A binder for this site on the DUF4058 domain-containing protein from Cyanobacteriota faced a mixed chemical problem. Nonpolar prolines, valine and leucine lay among acidic side chains and loop backbone, so it had to cover greasy patches while giving polar groups partners to replace water. All the structures and binding effects described here were predicted by computation, and none was measured.

The target sequence: MTSQPNFPGMNPYLERPDIWPEIHYGLISGLMRTLNPVLNPKYRAAVDKRVYLDSVLVGIPDTTVIQQTPNRTTTSTSAAVLSQPERVAIPMLEEVTERFLEIREVATRNVITVIEVLSPKNKRSGEGRSQYLKKRQTLLSSQTHLVEIDLLRSGESMPVQGGCIADYQILVSRANERPAAERYPFDLREPIPVFLLPLSAAEVEPAIDLAALLEQASQEAALDLVIDYSMPPEPPLSEDDMTWLDTLR

The starting design, a 66-residue minibinder with two helices: SDAWIDAYLKQLRRIAAQIAAAKRDLDDDDDDGGDRDRRRYERAKAVFAAMWPRFQTRLKRWLASQ

The two are predicted to dock like this:
Amino acid sequence: MTSQPNFPGMNPYLERPDIWPEIHYGLISGLMRTLNPVLNPKYRAAVDKRVYLDSVLVGIPDTTVIQQTPNRTTTSTSAAVLSQPERVAIPMLEEVTERFLEIREVATRNVITVIEVLSPKNKRSGEGRSQYLKKRQTLLSSQTHLVEIDLLRSGESMPVQGGCIADYQILVSRANERPAAERYPFDLREPIPVFLLPLSAAEVEPAIDLAALLEQASQEAALDLVIDYSMPPEPPLSEDDMTWLDTLR
Amino acid sequence: SDAWIDAYLKQLRRIAAQIAAAKRDLDDDDDDGGDRDRRRYERAKAVFAAMWPRFQTRLKRWLASQ
């Protein structure tokens, strides 16, 4: 296996949909672990979840489903001359669990800040995006601060007004400053920015080193055993970014 | 490869520009925006202060490996 390139920021190989859930878990867990020592006892970082039903992959072999022959014109004798039922697949519902972090004030039990790490389901059409946008709308209308971490190049970004096009972004939305928010856009070739965890307006806000958390999450999941760095990442990079990546090898 | 150095410096310059912009807004305030602009300015400085040691540590490691 080829060694990991020396990425200055995000590792684009981590965005592969079958790998990202392990990174997502590691980032949420790492945030809880590193924030609690600086937040306690006034605040507690706590993992919470949302659960919804989604119409997802069918467990039937695909070749049977796709062998519909809508007509046959002449060159073979076929049972299709007889009227036959069309083979279809029924959409099946699957329970999806998505985790996020809450910063809770211990004395009041109020949720002060929500930290969301986006998953591919949040950025493509479907129930995962619908559920996330609904929660986002509710949070943005409340007194709860939002940190929205988007380390995924593919899919549709969460709506903001203004800002530049970027590969990745971190949105920090303080309820007391809405509709204004801080957006940290960055591209593949840039370091992951440090940002501050919103707390009450008068408090000193701790810094979050997302790059260190990402490195730790990758190491803990032993992802270098799974990623073949000699192959292009998924999702693919532009030709220019792939050329740049080759200079790191 | 040293391409990461330019990337880090570019980001630090962007944050420095944000500090300068926030300082201008703070200096130009009427009374209604002063606390908000003060906090924005202090946050931008705190982000820079957190990023700078990360750059220094990474640079030291890279230089030692050359």
């Amino acid at each position: 296996m080829t060694s990991q390139p020396n990425f200055p920021g995000m590792n684009p190989y981590l965005e592969r949909p079958d790998i990202w859930p392990e990174i997502h878990y590691g980032l949420i867990s790492g945030l809880m672990r590193t924030l609690n020592p600086v937040l306690n006892p006034k605040y507690r970082a706590a993992v919470d979840k949302r659960v919804y039903l989604d119409s997802v992959l069918v467990g039937i072999p695909d070749t049977t489903v796709i062998q519909q022959t809508p007509n046959r014109t002449t060159t073979s004798t076929s049972a299709a001359v007889l009227s036959q039922p069309e083979r279809v697949a029924i959409p099946m519902l699957e329970e999806v669990t998505e985790r996020f972090l809450e910063i809770r004030e211990v004395a009041t039990r109020n949720v002060i800040t929500v930290i969301e790490v986006l998953s591919p389901k949040n950025k493509r059409s479907g129930e995962g995006r619908s559920q996330y946008l609904k929660k986002r709308q509710t949070l943005l209308s409340s007194q709860t601060h939002l940190v929205e971490i988007d380390l995924l190049r593919s899919g549709e970004s969460m709506p903001v007004q203004g800002g530049c096009i970027a590969d990745y972004q971190i949105l920090v939305s303080r309820a007391n400053e809405r509709p204004a928010a801080e957006r940290y856009p960055f591209d593949l070739r840039e370091p992951i920015p440090v940002f501050l965890l919103p707390l009450s307006a008068a408090e000193v806000e701790p810094a979050i080193d997302l790059a260190a958390l990402l490195e730790q999450a990758s190491q803990e999941a032993a992802l270098d055993l799974v990623i073949d760095y000699s192959m292009p990442p998924e999702p693919p990079l532009s030709e220019d970014d792939m050329t740049w990546l080759d200079t790191l090898r | 490869s040293d391409a990461w150095i330019d990337a880090y410096l570019k980001q630090l310059r962007r944050i420095a520009a944000q500090i300068a912009a926030a300082k201008r807004d703070l200096d130009d305030d009427d009374d209604d925006g002063g606390d908000r602009d003060r906090r924005r300015y202090e946050r931008a400085k705190a982000v820079f202060a957190a990023m700078w040691p990360r750059f220094q540590t990474r640079l030291k490691r890279w230089l030692a490996s050359q």

Residues numbered above 66 belong to the target, as do Asn6, Phe7 and Pro8; all others named are the binder's. On the binder's first helix, Trp4 and Ala7 rested against target Pro8, Tyr8 and Gln11 met Pro191, and Arg14 paired with Glu190. The second helix covered Val194 and Leu196 with nonpolar side chains and offered arginines to the surrounding polar groups.

The first variant swapped alanine 3 to glutamine and leucine 26 to valine, both in the first helix. Ala3 had only grazed Trp244, and Leu26 had no lasting target contact. This variant was predicted to bind more strongly and became the best design so far. Gln3 hydrogen-bonded to Trp244 and Thr247 and lay against Leu248. Its longer, polar side chain plausibly explained the gain, although the swaps were not tested separately.

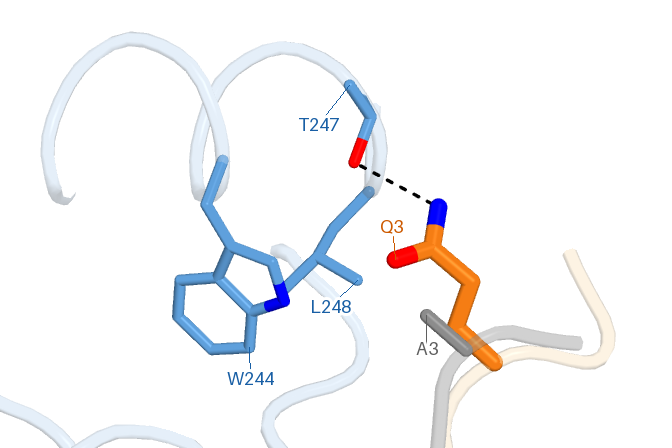
Alanine 3 to glutamine, with the old side chain gray, the new one orange, and target Trp244, Thr247 and Leu248 blue. Only one of the repeated predictions is pictured each time, with dashes for its possible hydrogen bonds; only those that persist from model to model count as bonds in the text.

Next came glutamine 3 to methionine, tyrosine 8 to alanine and, in the second helix, arginine 36 to glutamine. The old residues had touched the Trp244 patch, Pro191 and Glu177, respectively. What these swaps did to predicted binding was weaken it greatly. The binder shifted, and none of the new residues held a steady contact, suggesting that too many supports had gone at once.

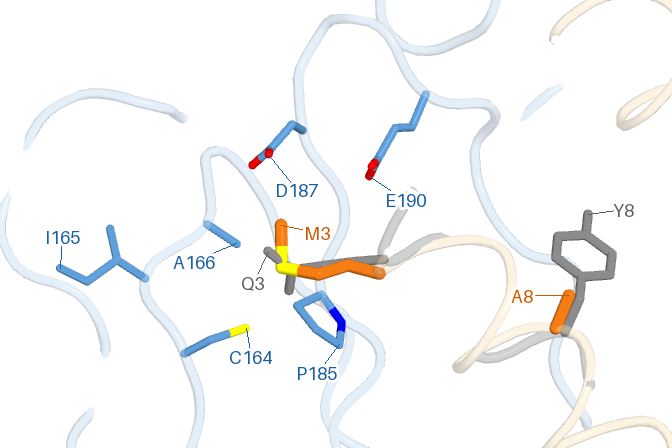
Glutamine 3 to methionine and tyrosine 8 to alanine, the old binder overlaid on the new pose, with target Ile165, Pro185 and Glu190.

Another variant changed glutamine 3 to lysine, tyrosine 8 to leucine and glutamine 11 to methionine. Gln3 had bonded to Trp244 and Thr247, Tyr8 had leaned on Pro191, and Gln11 had bonded to that proline's backbone. With these swaps, affinity was expected to fall sharply. All three replacements still touched the target, but the glutamines' hydrogen bonds were gone, and packing alone apparently did not compensate.

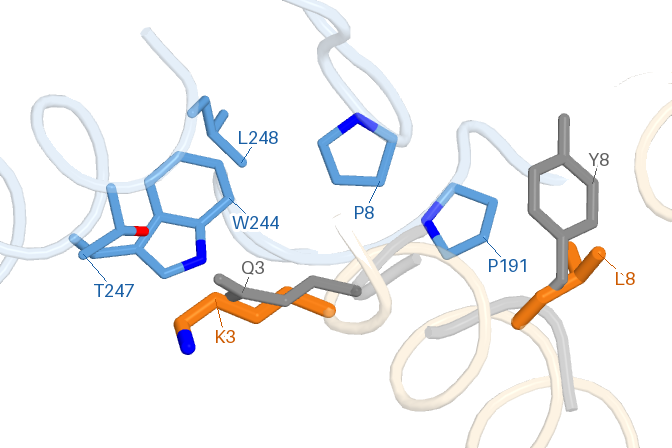
Glutamine 3 to lysine and tyrosine 8 to leucine, with target Pro191, Trp244 and Thr247.

Glutamine 11 to arginine was then paired with arginine 36 to leucine, altering contacts with Pro191 and Glu177, respectively. The variant was predicted to bind more strongly, and both swaps were carried forward. Arg11 formed a salt bridge with Glu190 and lay along Pro191 and Pro193, while Leu36 still touched Glu177. Arginine's positive tip and hydrocarbon stem may have suited an acid beside prolines, though Leu36 could also have contributed.

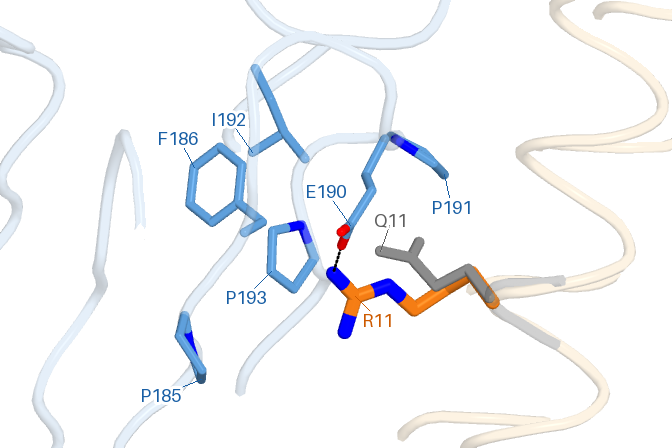
Glutamine 11 to arginine, with target Glu190, Pro191 and Pro193.

The next swaps were arginine 11 to leucine, arginine 43 to glutamate and arginine 61 to alanine. Arg11 had paired with Glu190; on the second helix, Arg43 had bridged Glu177 and Glu182 despite nearby Arg174, and Arg61 had brushed Glu215. Their computed effect was to weaken binding severely. The binder could not be placed reliably. Removing three positive charges and adding a negative one probably suited this acidic surface poorly.

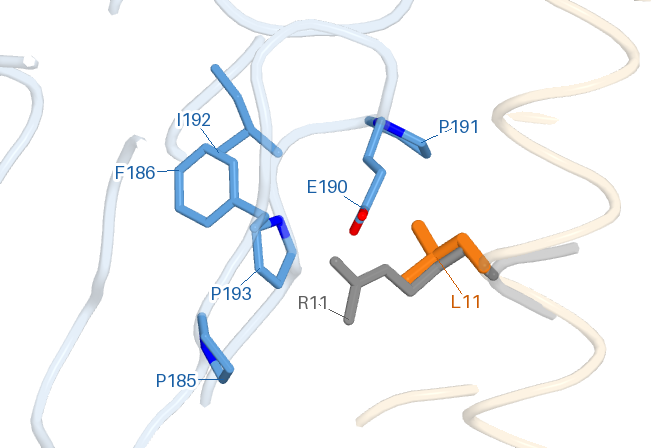
Arginine 11 to leucine, overlaid on the earlier pose, with target Glu190, Pro191 and Pro193.

Arginine 39 to alanine came with alanine 50 to glycine, both in the second helix. Arg39 had formed a salt bridge with Glu177, while Ala50 had scarcely reached Val194 and Ala207. For a binder carrying both, modelled affinity fell steeply, and no dependable arrangement emerged. The missing charge or glycine's tendency to loosen helices could have been responsible.

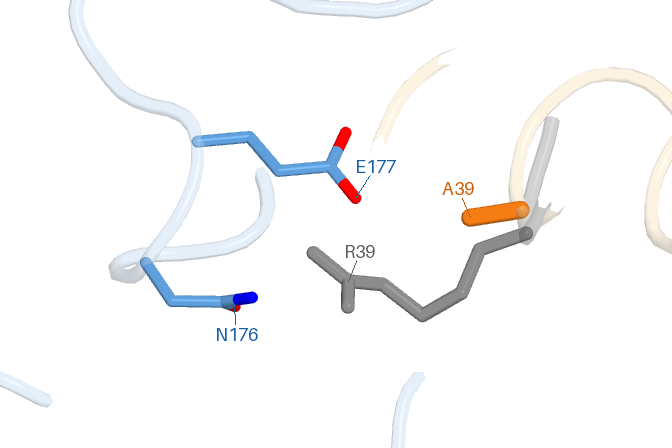
Arginine 39 to alanine, overlaid on the earlier pose, with target Asn176 and Glu177.

Alanine 50 to glycine was also tried with aspartate 30 to glycine, which replaced a loop residue lacking any steady target contact. This variant was predicted to bind far less strongly, and its placement was uncertain. Contacts offered little explanation, although two extra glycines might have made the fold too flexible.

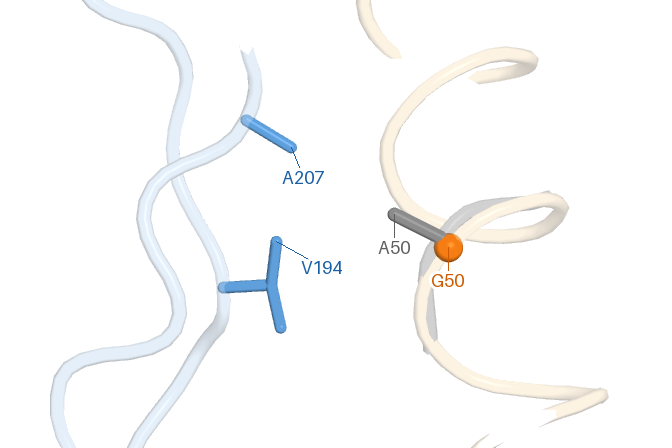
Alanine 50 to glycine, overlaid on the earlier pose, with target Val194 and Ala207.

The second helix then received lysine 45 to glutamine and methionine 51 to leucine. Lys45 had no regular target partner, whereas Met51 had spanned Pro191 and Val194. What the pair did to modelled binding was weaken it. Leu51 kept only Val194, and the backbone of Ser1 lost a hydrogen bond to target Asn6. Leucine's shorter reach may have mattered in this setting, despite contacts gained elsewhere.

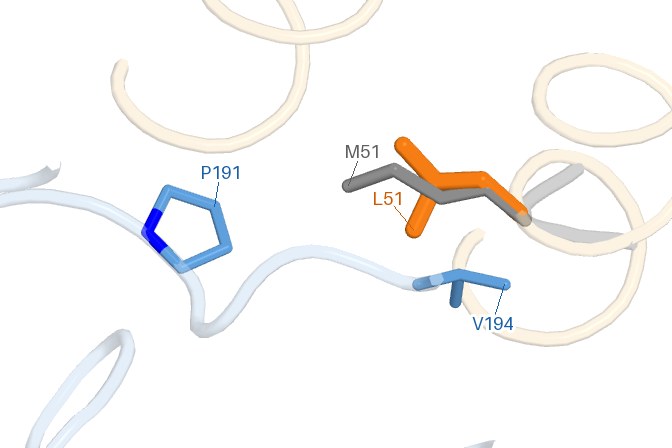
Methionine 51 to leucine, with target Pro191 and Val194.

Glutamine 3 to methionine, tyrosine 8 to glutamate and leucine 36 to isoleucine followed, at positions touching the Trp244 patch, Pro191 and Glu177. With all three in place, affinity was expected to drop greatly. Met3 touched Trp244 without hydrogen bonding, Glu8 stayed against Pro191, and Ile36 lost steady contact. Likely costs included the missing bonds and a charge where an aromatic ring had covered proline.

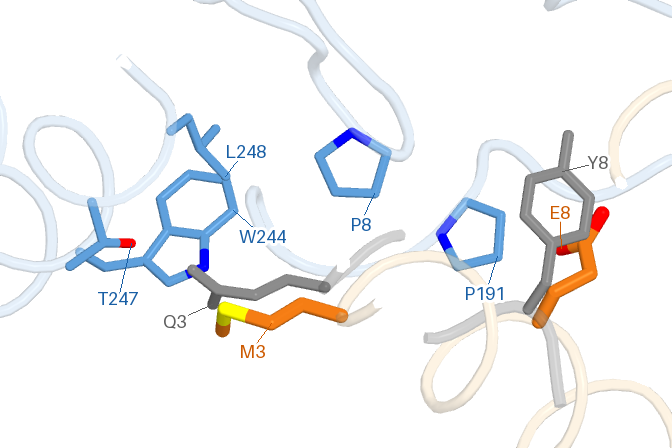
Glutamine 3 to methionine and tyrosine 8 to glutamate, with target Pro191, Trp244 and Thr247.

Another variant combined isoleucine 19 to valine with methionine 51 to leucine. Ile19, in the first helix, had no persistent target contact, while Met51 had touched Pro191 and Val194. The variant was predicted to bind less strongly. Again position 51 lost Pro191 and Ser1 lost its bond to target Asn6, suggesting that the shared swap carried a cost in this background.

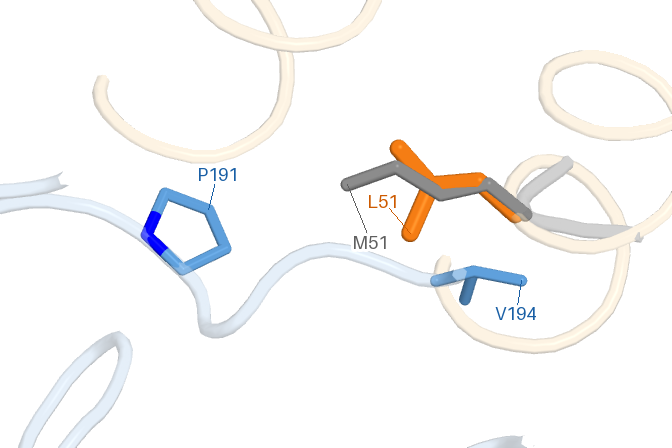
Methionine 51 to leucine, beside target Pro191 and Val194.

Tyrosine 8 to leucine and arginine 39 to histidine replaced the ring on Pro191 and a salt bridge partner of Glu177. Their predicted effect was to weaken binding greatly, and no trustworthy pose was found. Leucine lacks a flat aromatic face, and histidine is shorter than arginine and usually neutral, so either swap could have hurt.

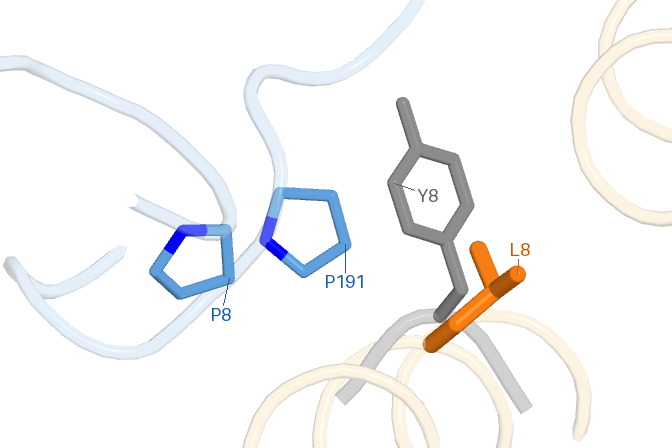
Tyrosine 8 to leucine, with target Pro8 and Pro191.

Next were glutamine 3 to glycine and alanine 46 to glycine. Gln3 had bonded to Trp244 and Thr247, and Ala46 had sat against Leu196. When the binder carried both, computed affinity fell sharply and its position was unresolved. Removing a contacting side chain from each helix probably cost both grip and helical stability.

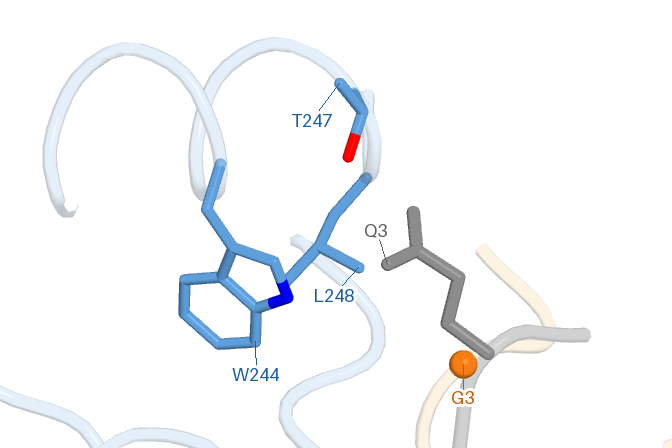
Glutamine 3 to glycine, overlaid on the earlier pose, with target Trp244, Thr247 and Leu248.

Three second-helix swaps then came together: alanine 50 to glycine, methionine 51 to leucine and arginine 54 to alanine. Ala50 had skimmed Val194 and Ala207, Met51 had covered Pro191 and Val194, and Arg54 had paired with Asp209. This variant was predicted to bind more strongly and became the best design so far. Gly50 remained marginal, Leu51 held Val194, and Ala54 hardly reached Asp209. Ala7 moved from target Pro8 to Pro191, while Arg11 gave up Glu190 and Pro193 and bonded to the backbone of Pro191.

These contacts did not readily explain the gain. Gly50 and Leu51 had each appeared in variants predicted to be weaker, so context seemed to matter. Trimming Arg54 may have let the helices settle differently, but that swap was never isolated.

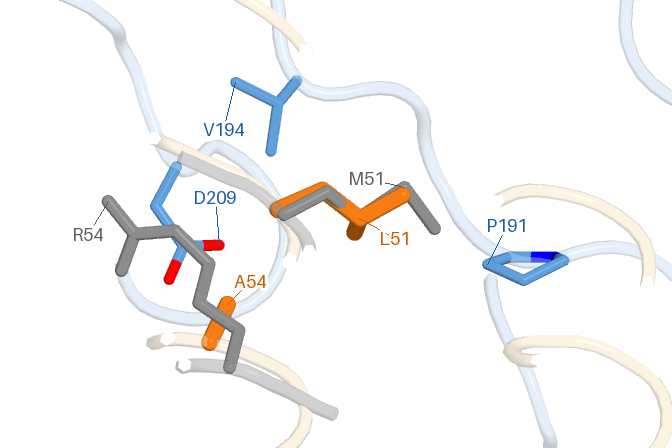
Methionine 51 to leucine and arginine 54 to alanine, with target Pro191, Val194 and Asp209.

Glutamine 18 to tryptophan and aspartate 37 to alanine altered one residue in each helix, neither in steady contact with the target. What they did to predicted binding was weaken it severely. No reliable complex emerged, and the earlier contacts gave no explanation; an effect on the binder's own fold was one possibility.

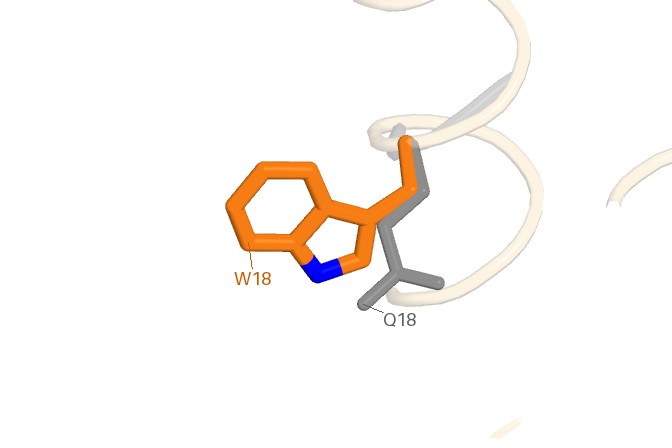
Glutamine 18 to tryptophan, with no target residue close enough to draw.

Arginine 43 to alanine was combined with arginine 58 to glycine. Arg43 had bridged Glu177 and Glu182 and lain against Leu196; Arg58, late in the second helix, had hydrogen-bonded to target Asn6 and the backbone of Phe7 and Pro8. With these swaps, affinity was expected to fall steeply. The binder found no convincing placement, plausibly because neither small replacement could sustain those polar networks.

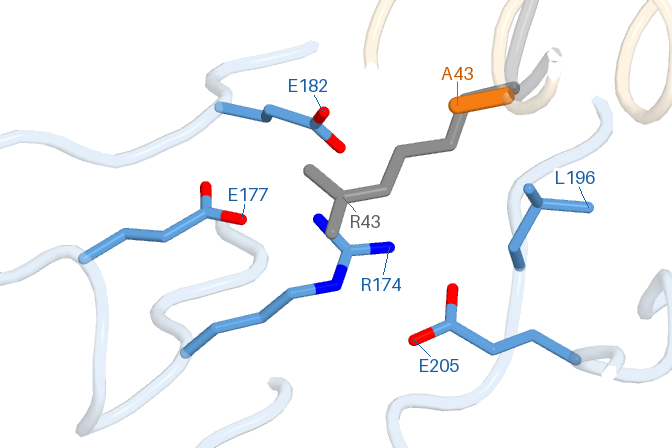
Arginine 43 to alanine, overlaid on the earlier pose, with target Arg174, Glu177, Glu182 and Leu196.

Leucine 51 to serine and arginine 58 to threonine changed the contacts with Val194 and the target's Asn6 loop. The variant was predicted to bind far less strongly, and its pose remained uncertain. Serine probably covered valine poorly, and threonine was likely too short to reproduce arginine's hydrogen bonds.

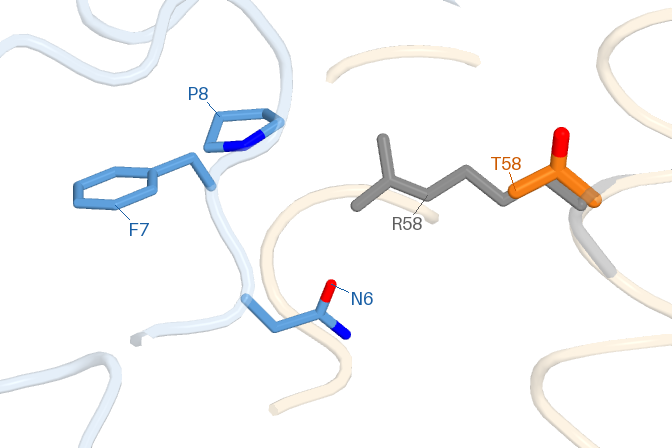
Arginine 58 to threonine, overlaid on the earlier pose, with target Asn6, Phe7 and Pro8.

The best design overall thus carried Gln3, Arg11, Val26, Leu36, Gly50, Leu51 and Ala54. It was predicted to bind far better than the start, with a confidently modelled interface.

Its sequence: SDQWIDAYLKRLRRIAAQIAAAKRDVDDDDDDGGDLDRRRYERAKAVFAGLWPAFQTRLKRWLASQ

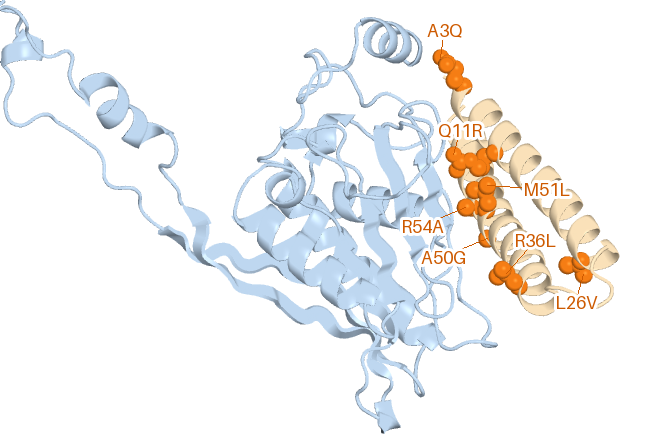
The final complex, with the target pale blue, the binder pale orange, and side chains that differ from the start as orange spheres.

Taken together, the predictions favored a first helix with a hydrogen-bonding glutamine at position 3 for Trp244 and Thr247, aromatic rings at 4 and 8 for target Pro8 and Pro191, and arginines at 11 and 14 for the Pro191 backbone and Glu190. On the second helix, they favored nonpolar side chains at 46, 47 and 51 over Leu196 and Val194, flanked by Arg43 for Glu177 and Glu182 and by Arg58 for the target's Asn6 loop. Arg61 added a salt bridge to Glu215, whereas the one to Asp209 was dispensable in the final combination.

Because swaps came in groups, and positions 4, 14 and 47 were never varied, these preferences remained inferences. The predictions argued against stripping arginines from 39, 43 or 58, replacing Gln3 or Tyr8, putting a small polar residue over Val194, or adding glycines freely, since even Gly50 was favored only alongside Leu51 and Ala54.